Q: The target is a DUF3297 family protein from Sphingomonadaceae.

Target sequence: MADKKPLPDRLSLDPRSPHFDNEVLQHGVGIRFNGKEKINVEEYCISEGWIRMAVGKSRDRHGNPMTIKMNGAVEPFYEGDEKGPGEDAEA

Starting nanobody, numbered sequentially: QVQLQESGGGLVQAGGSLRLSCAASGNISSSNVMGWYRQAPGKEREFVAGIFRDYTRDADSVKGRFTISRDNAKNTVYLQMNSLKPEDTAVYYCAAFGFSRRSNYWGQGTQVTVSS

A: Every structure and binding outcome here is a computer prediction, not a measurement.

Q: What does changing the binder's F to Y at position 99, in CDR3, do?

A: It is predicted to be harmful. F99 sits in a largely hydrophobic pocket that includes the target's L11, L13, L25, V29, I31 and V41. Tyrosine keeps that packing and hydrogen-bonds to L11's backbone, but the bond may not repay the cost of burying a hydroxyl.

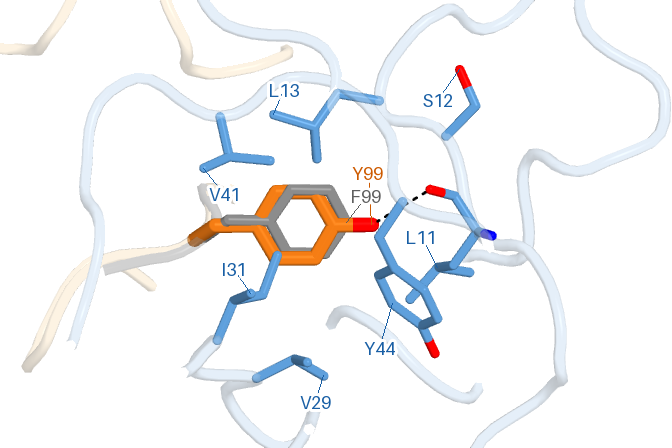
F to Y at position 99 near target L11, L13 and V29, with the old side chain gray, the new one orange and target residues blue. These views use one predicted model apiece and draw its polar contacts as dashes; the text follows the consensus of the predictions, so the two can differ.

Q: And R to K at position 101?

A: The design ranks lower. Lysine keeps the salt bridge to target E37 and avoids a like charge near target R32, but loses arginine's packing on target F77 and E79. The broad guanidinium group probably supplies useful surface as well as charge.

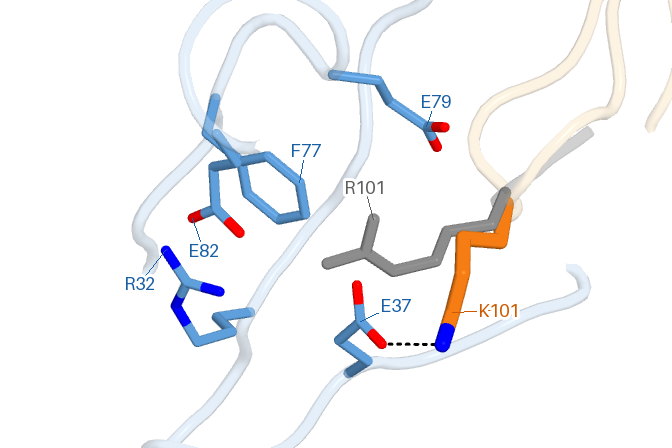
R to K at position 101, with target R32, E37, F77 and E79.

Q: What about I to F at position 51, F to V at 52, R to D at 57 and S to A at 100 together?

A: This design is far less likely to bind, by the model, which cannot place it reliably. Previously, binder F52 lay against target L13, D14, P15 and E42, and binder R57 against P15 and R16. Disrupting that CDR2 surface could be responsible, but no single change can be blamed.

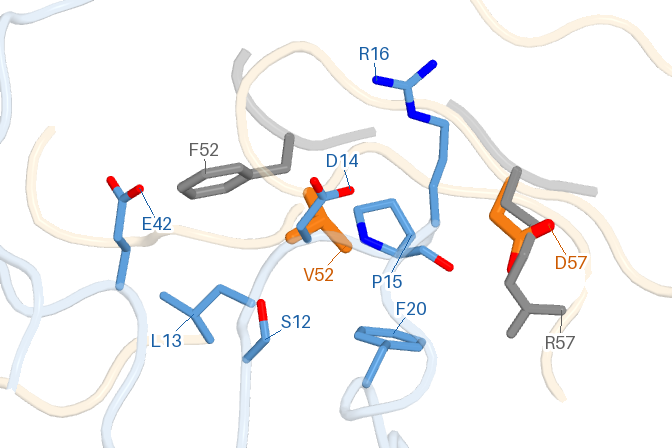
F to V at position 52 and R to D at 57, overlaid on the earlier pose near target L13, P15 and R16.

Q: How does Y to S at position 55 fare?

A: It is predicted to be helpful, and this becomes the best design so far. The tyrosine in CDR2 rested against target D14 and R16, whereas serine hydrogen-bonds to D14. A small hydrogen-bond donor seems to suit this charged loop better than a ring.

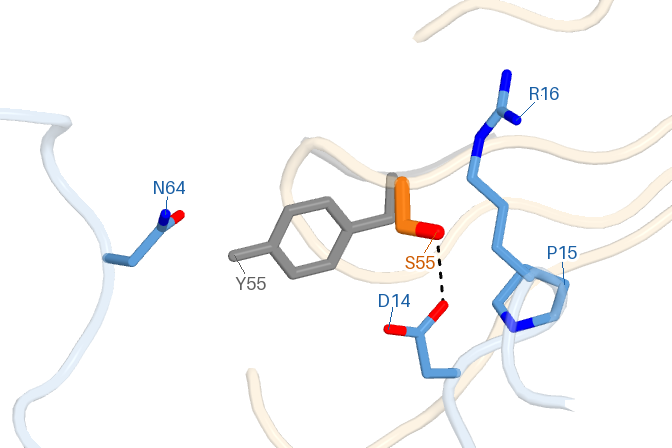
Y to S at position 55, beside target D14 and R16.

Q: With S55 in place, what does R to V at position 53 do?

A: The prediction is that it is damaging. Arginine forms a salt bridge with target E42 and contacts target N64 and P65. Valine retains only P65, and binder D54 also loses its hydrogen bond to N64. Both charge and reach probably matter.

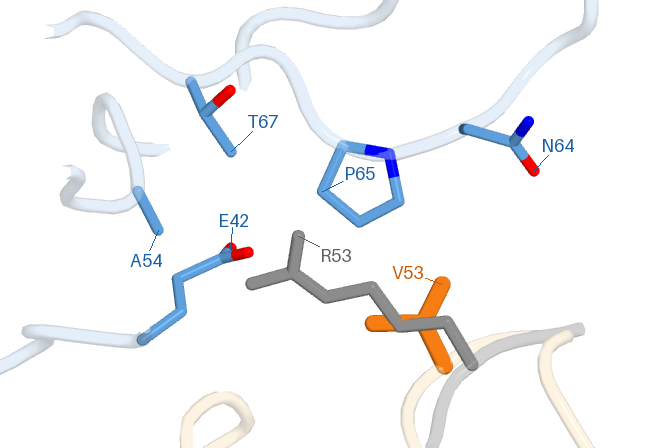
R to V at position 53, with target E42, N64 and P65.

Q: And I to L at position 51?

A: It is predicted to be harmless, without improving anything, so isoleucine stays. Both similar side chains only graze target P15.

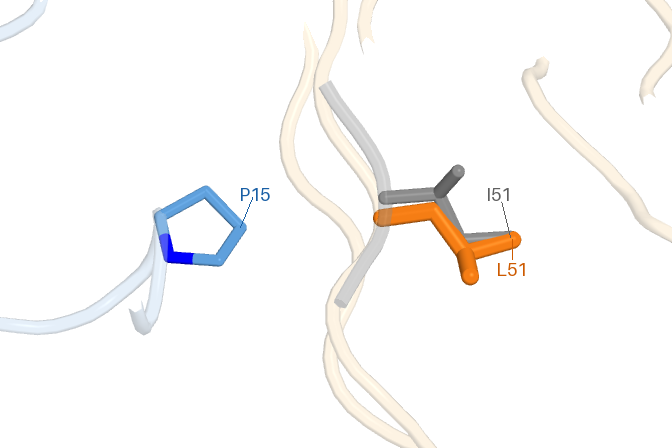
I to L at position 51, near target P15.

Q: What comes of F to L at position 97?

A: The design ranks about the same, and F97 remains. Leucine still packs against target L25 and Q26. The binder's Y37, R45 and W106 gain contacts with Q26, while its R101 and N104 lose some of theirs, so the shifts may cancel.

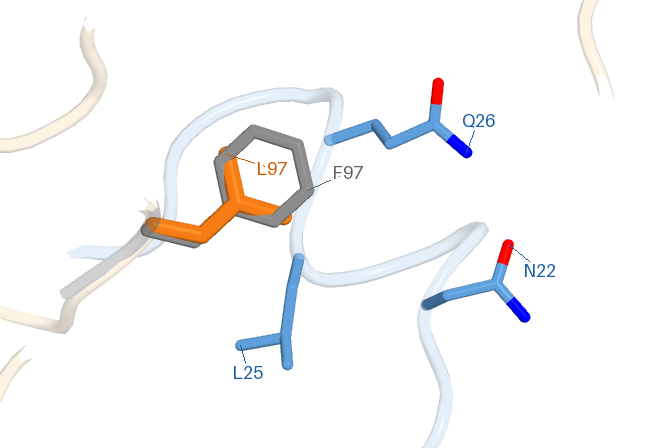
F to L at position 97, beside target L25 and Q26.

Q: What about S to G at position 29, in CDR1?

A: This is predicted to be tolerated, though it is not kept. In the best design so far, serine only brushes target N40, so glycine's lack of a lasting contact appears to cost little.

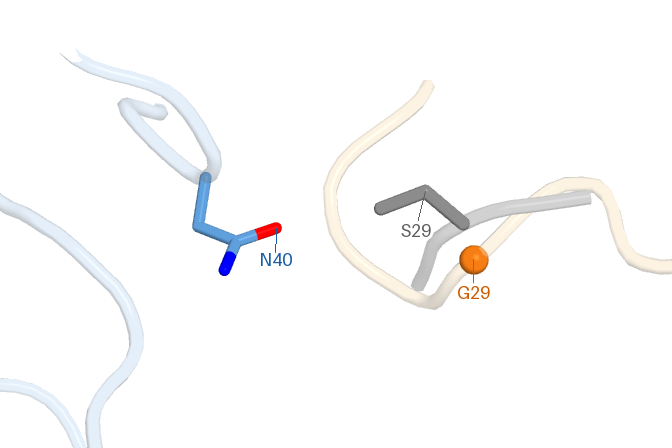
S to G at position 29, near target N40.

Q: Suppose S to Y at position 29, V to T at 33, S to A at 55 and S to L at 100 are combined?

A: Together they are predicted to be harmful. Binder T33 hydrogen-bonds to target L13's backbone but gives up valine's packing on target F20. The binder also loses hydrogen bonds from position 55 to target D14 and from S31 to target N40's backbone. Y29 finds no stable partner, and L100 still contacts target I39. Any of the losses could contribute.

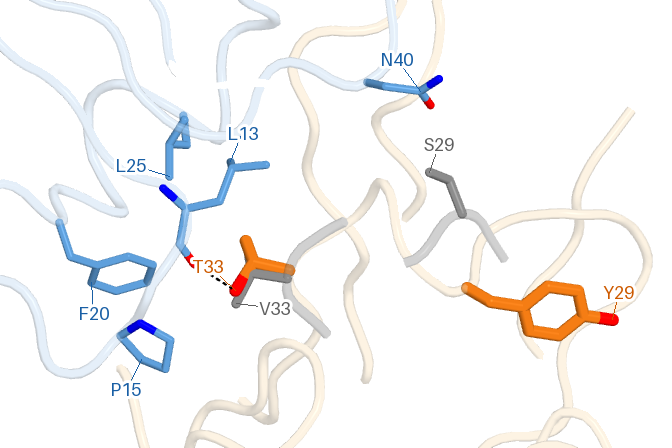
V to T at position 33 and S to Y at 29, with target L13, F20 and N40.

Q: How about R to T at position 57?

A: By the model, binding becomes less likely. Threonine still touches target P15, but neighboring binder T56 loses its backbone hydrogen bond to target R16. The short, branched side chain may shift this stretch of CDR2.

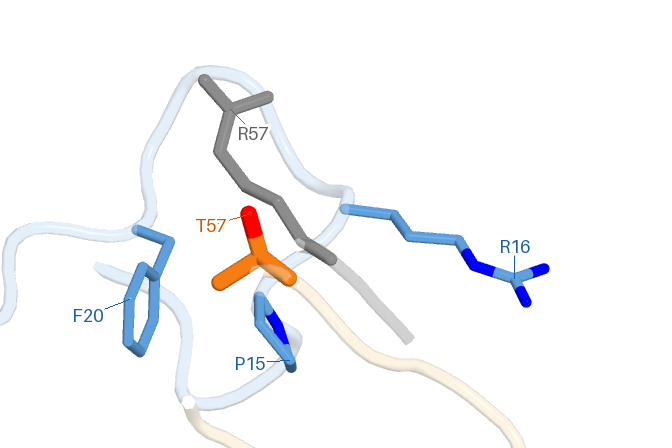
R to T at position 57, near target P15 and R16.

Q: What happens with V to N at position 33, S to G at 55, T to S at 56 and F to L at 97?

A: The combination ranks lower. Like threonine, asparagine at 33 bonds to target L13's backbone and loses target F20. Binder positions 55 and 56 lose their hydrogen bonds to target D14 and R16. Since L97 alone makes little difference, suspicion falls on the other changes, without singling one out.

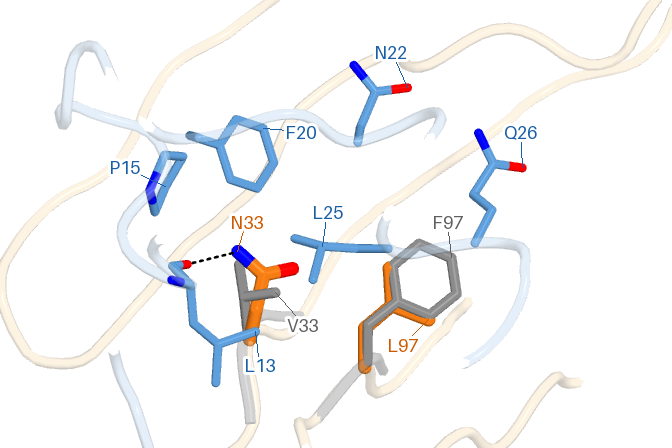
V to N at position 33 and F to L at 97, with target L13, F20, L25 and Q26.

Q: And T to Q at position 56, R to M at 57, F to T at 97 and S to D at 100?

A: This set is predicted to be damaging. Binder Q56 and M57 preserve contact with target R16 and P15, and D100 still touches target I39. However, binder T97 no longer reaches Q26, and binder R102 and N104 lose hydrogen bonds to target E79 and L25. A loosened CDR3 is plausible, though the individual effects are unresolved.

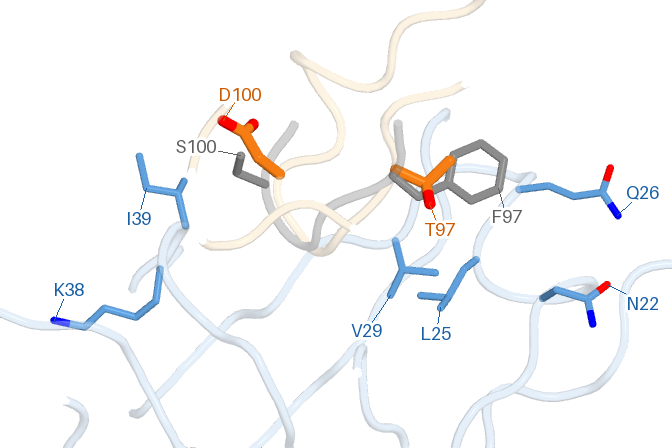
F to T at position 97 and S to D at 100, with target L25, Q26 and I39.

Q: What does S to N at position 30 do?

A: The ranking hardly moves, so serine stays. Both small polar residues lie against target P65, and asparagine adds no new partner.

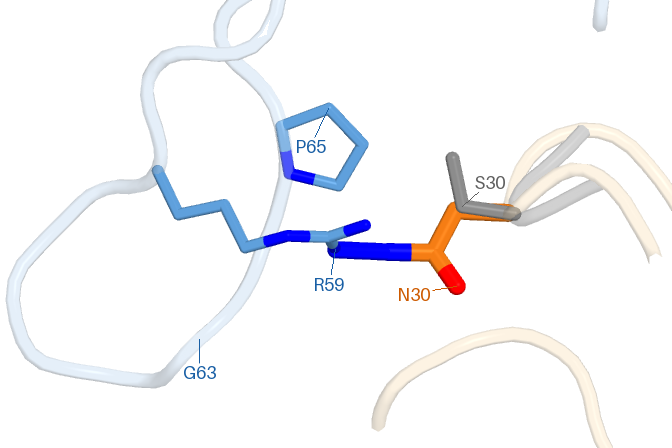
S to N at position 30, near target R59 and P65.

Q: And F to K at position 97?

A: It is predicted to be harmful. Lysine hydrogen-bonds to target Q26's backbone but abandons target L25. Binder N104 loses its backbone-directed bonds to both, and binder V33 loses target F20. Given that leucine is tolerated, this position seems to need hydrophobic bulk against L25.

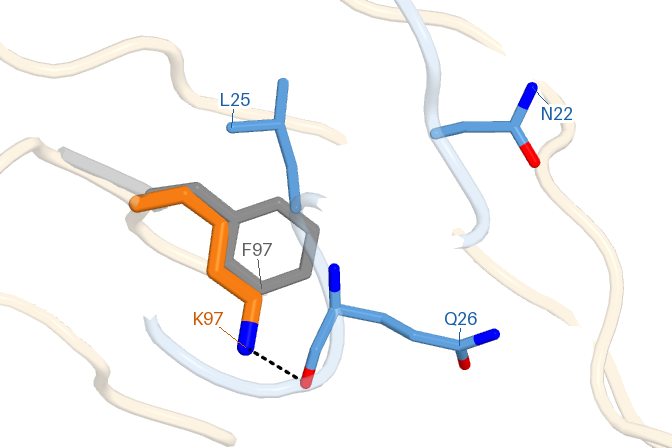
F to K at position 97, beside target L25 and Q26.

Q: How does F to L at position 99 turn out?

A: It is predicted to be advantageous and joins S55 in the best design so far. Leucine keeps the pocket contacts except target Y44. Binder S100 gains a backbone-to-backbone hydrogen bond with target V29, and binder R101 packs against target E79. The smaller side chain may let CDR3 settle closer.

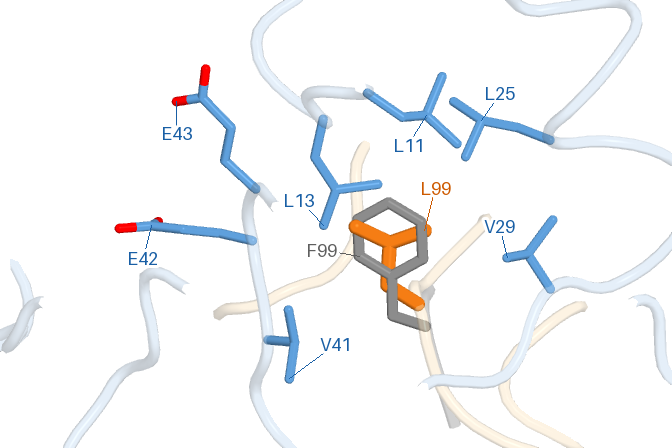
F to L at position 99, among target L11, L13, L25, V29 and V41.

Q: From there, what about S to T at position 100?

A: The design ranks about level, and the change is not adopted. Both residues contact target I39 and make the bond to target V29, which uses only backbone atoms.

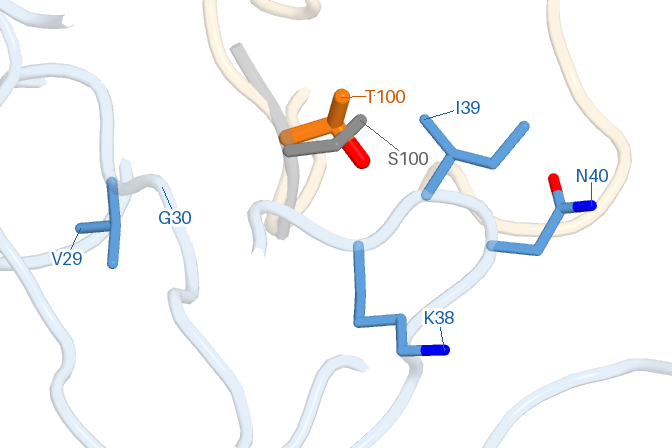
S to T at position 100, with target V29 and I39.

Q: And R to G at position 102?

A: It is predicted to be harmless but brings no gain, so arginine stays. The hydrogen bond to target E79 comes from the binder's backbone, which glycine also provides.

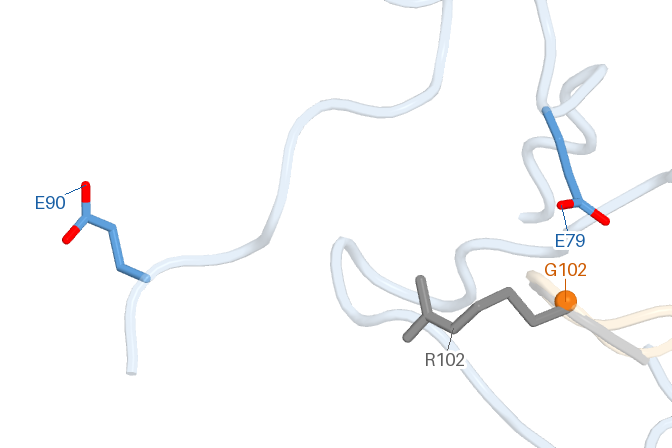
R to G at position 102, near target E79.

Q: What about S to D at position 30, G to S at 98, S to T at 100 and R to G at 102?

A: This design is more likely to bind, by the model, and all four changes carry forward. Binder D30 forms a new salt bridge with target R59 and packs against P65. Binder S98, like glycine, only skims target L13, L25 and V29, while T100 and G102 preserve existing contacts. The salt bridge is a plausible explanation, but D30 is never tested alone.

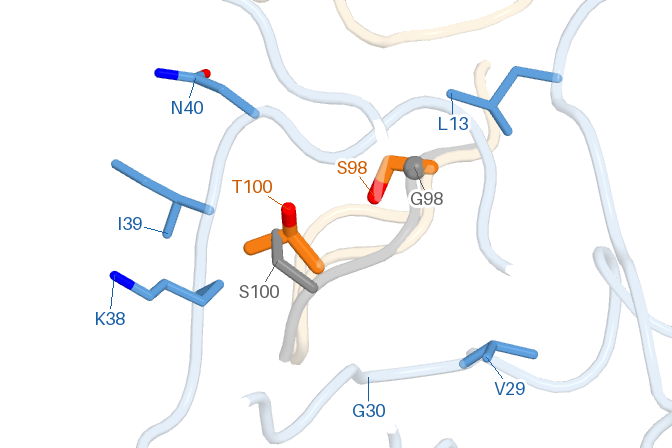
S to T at position 100 and G to S at 98, with target L13, V29 and I39.

Q: What does R to K at position 57 do to that design?

A: It is predicted to be tolerated, with no advantage, so R57 remains. Lysine keeps the packing on target P15. Considering threonine's lower ranking, a long side chain or a positive charge may matter here.

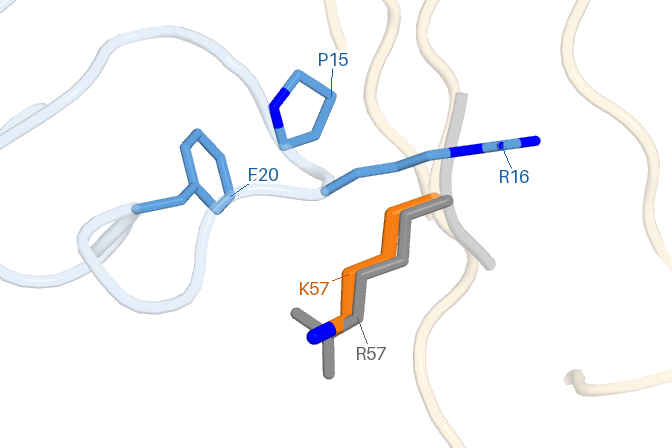
R to K at position 57, near target P15 and R16.

Q: Which design is best overall?

A: The one carrying D30, S55, S98, L99, T100 and G102. It ranks far higher than the start, with a confidently predicted interface.

Final sequence: QVQLQESGGGLVQAGGSLRLSCAASGNISDSNVMGWYRQAPGKEREFVAGIFRDSTRDADSVKGRFTISRDNAKNTVYLQMNSLKPEDTAVYYCAAFSLTRGSNYWGQGTQVTVSS

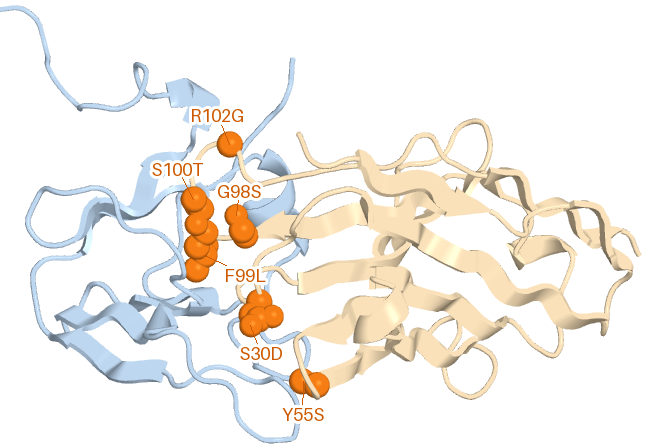
The final complex, with the target pale blue, the binder pale orange and side chains that differ from the start as orange spheres.

Q: What does this target want from a binder?

A: The predictions favor a hydrophobic center: leucine at binder position 99 in the pocket around target L11, L13 and V29, and phenylalanine or leucine at 97 against target L25. Binder V33 and F52 cover target L13 and its surroundings, though neither is tested alone.

Around that center, they favor arginines at 53 and 101 for target E42 and E37, serine at 55 for target D14, arginine or lysine at 57 along target P15, and possibly aspartate at 30 for target R59. Binder positions 100 and 102 hydrogen-bond through their backbones and, like 29 and 51, tolerate the single changes tried.

The predictions disfavor tyrosine at 99, lysine at 97 or 101, valine at 53 and threonine at 57. They also caution against trading hydrophobic packing for a new hydrogen bond.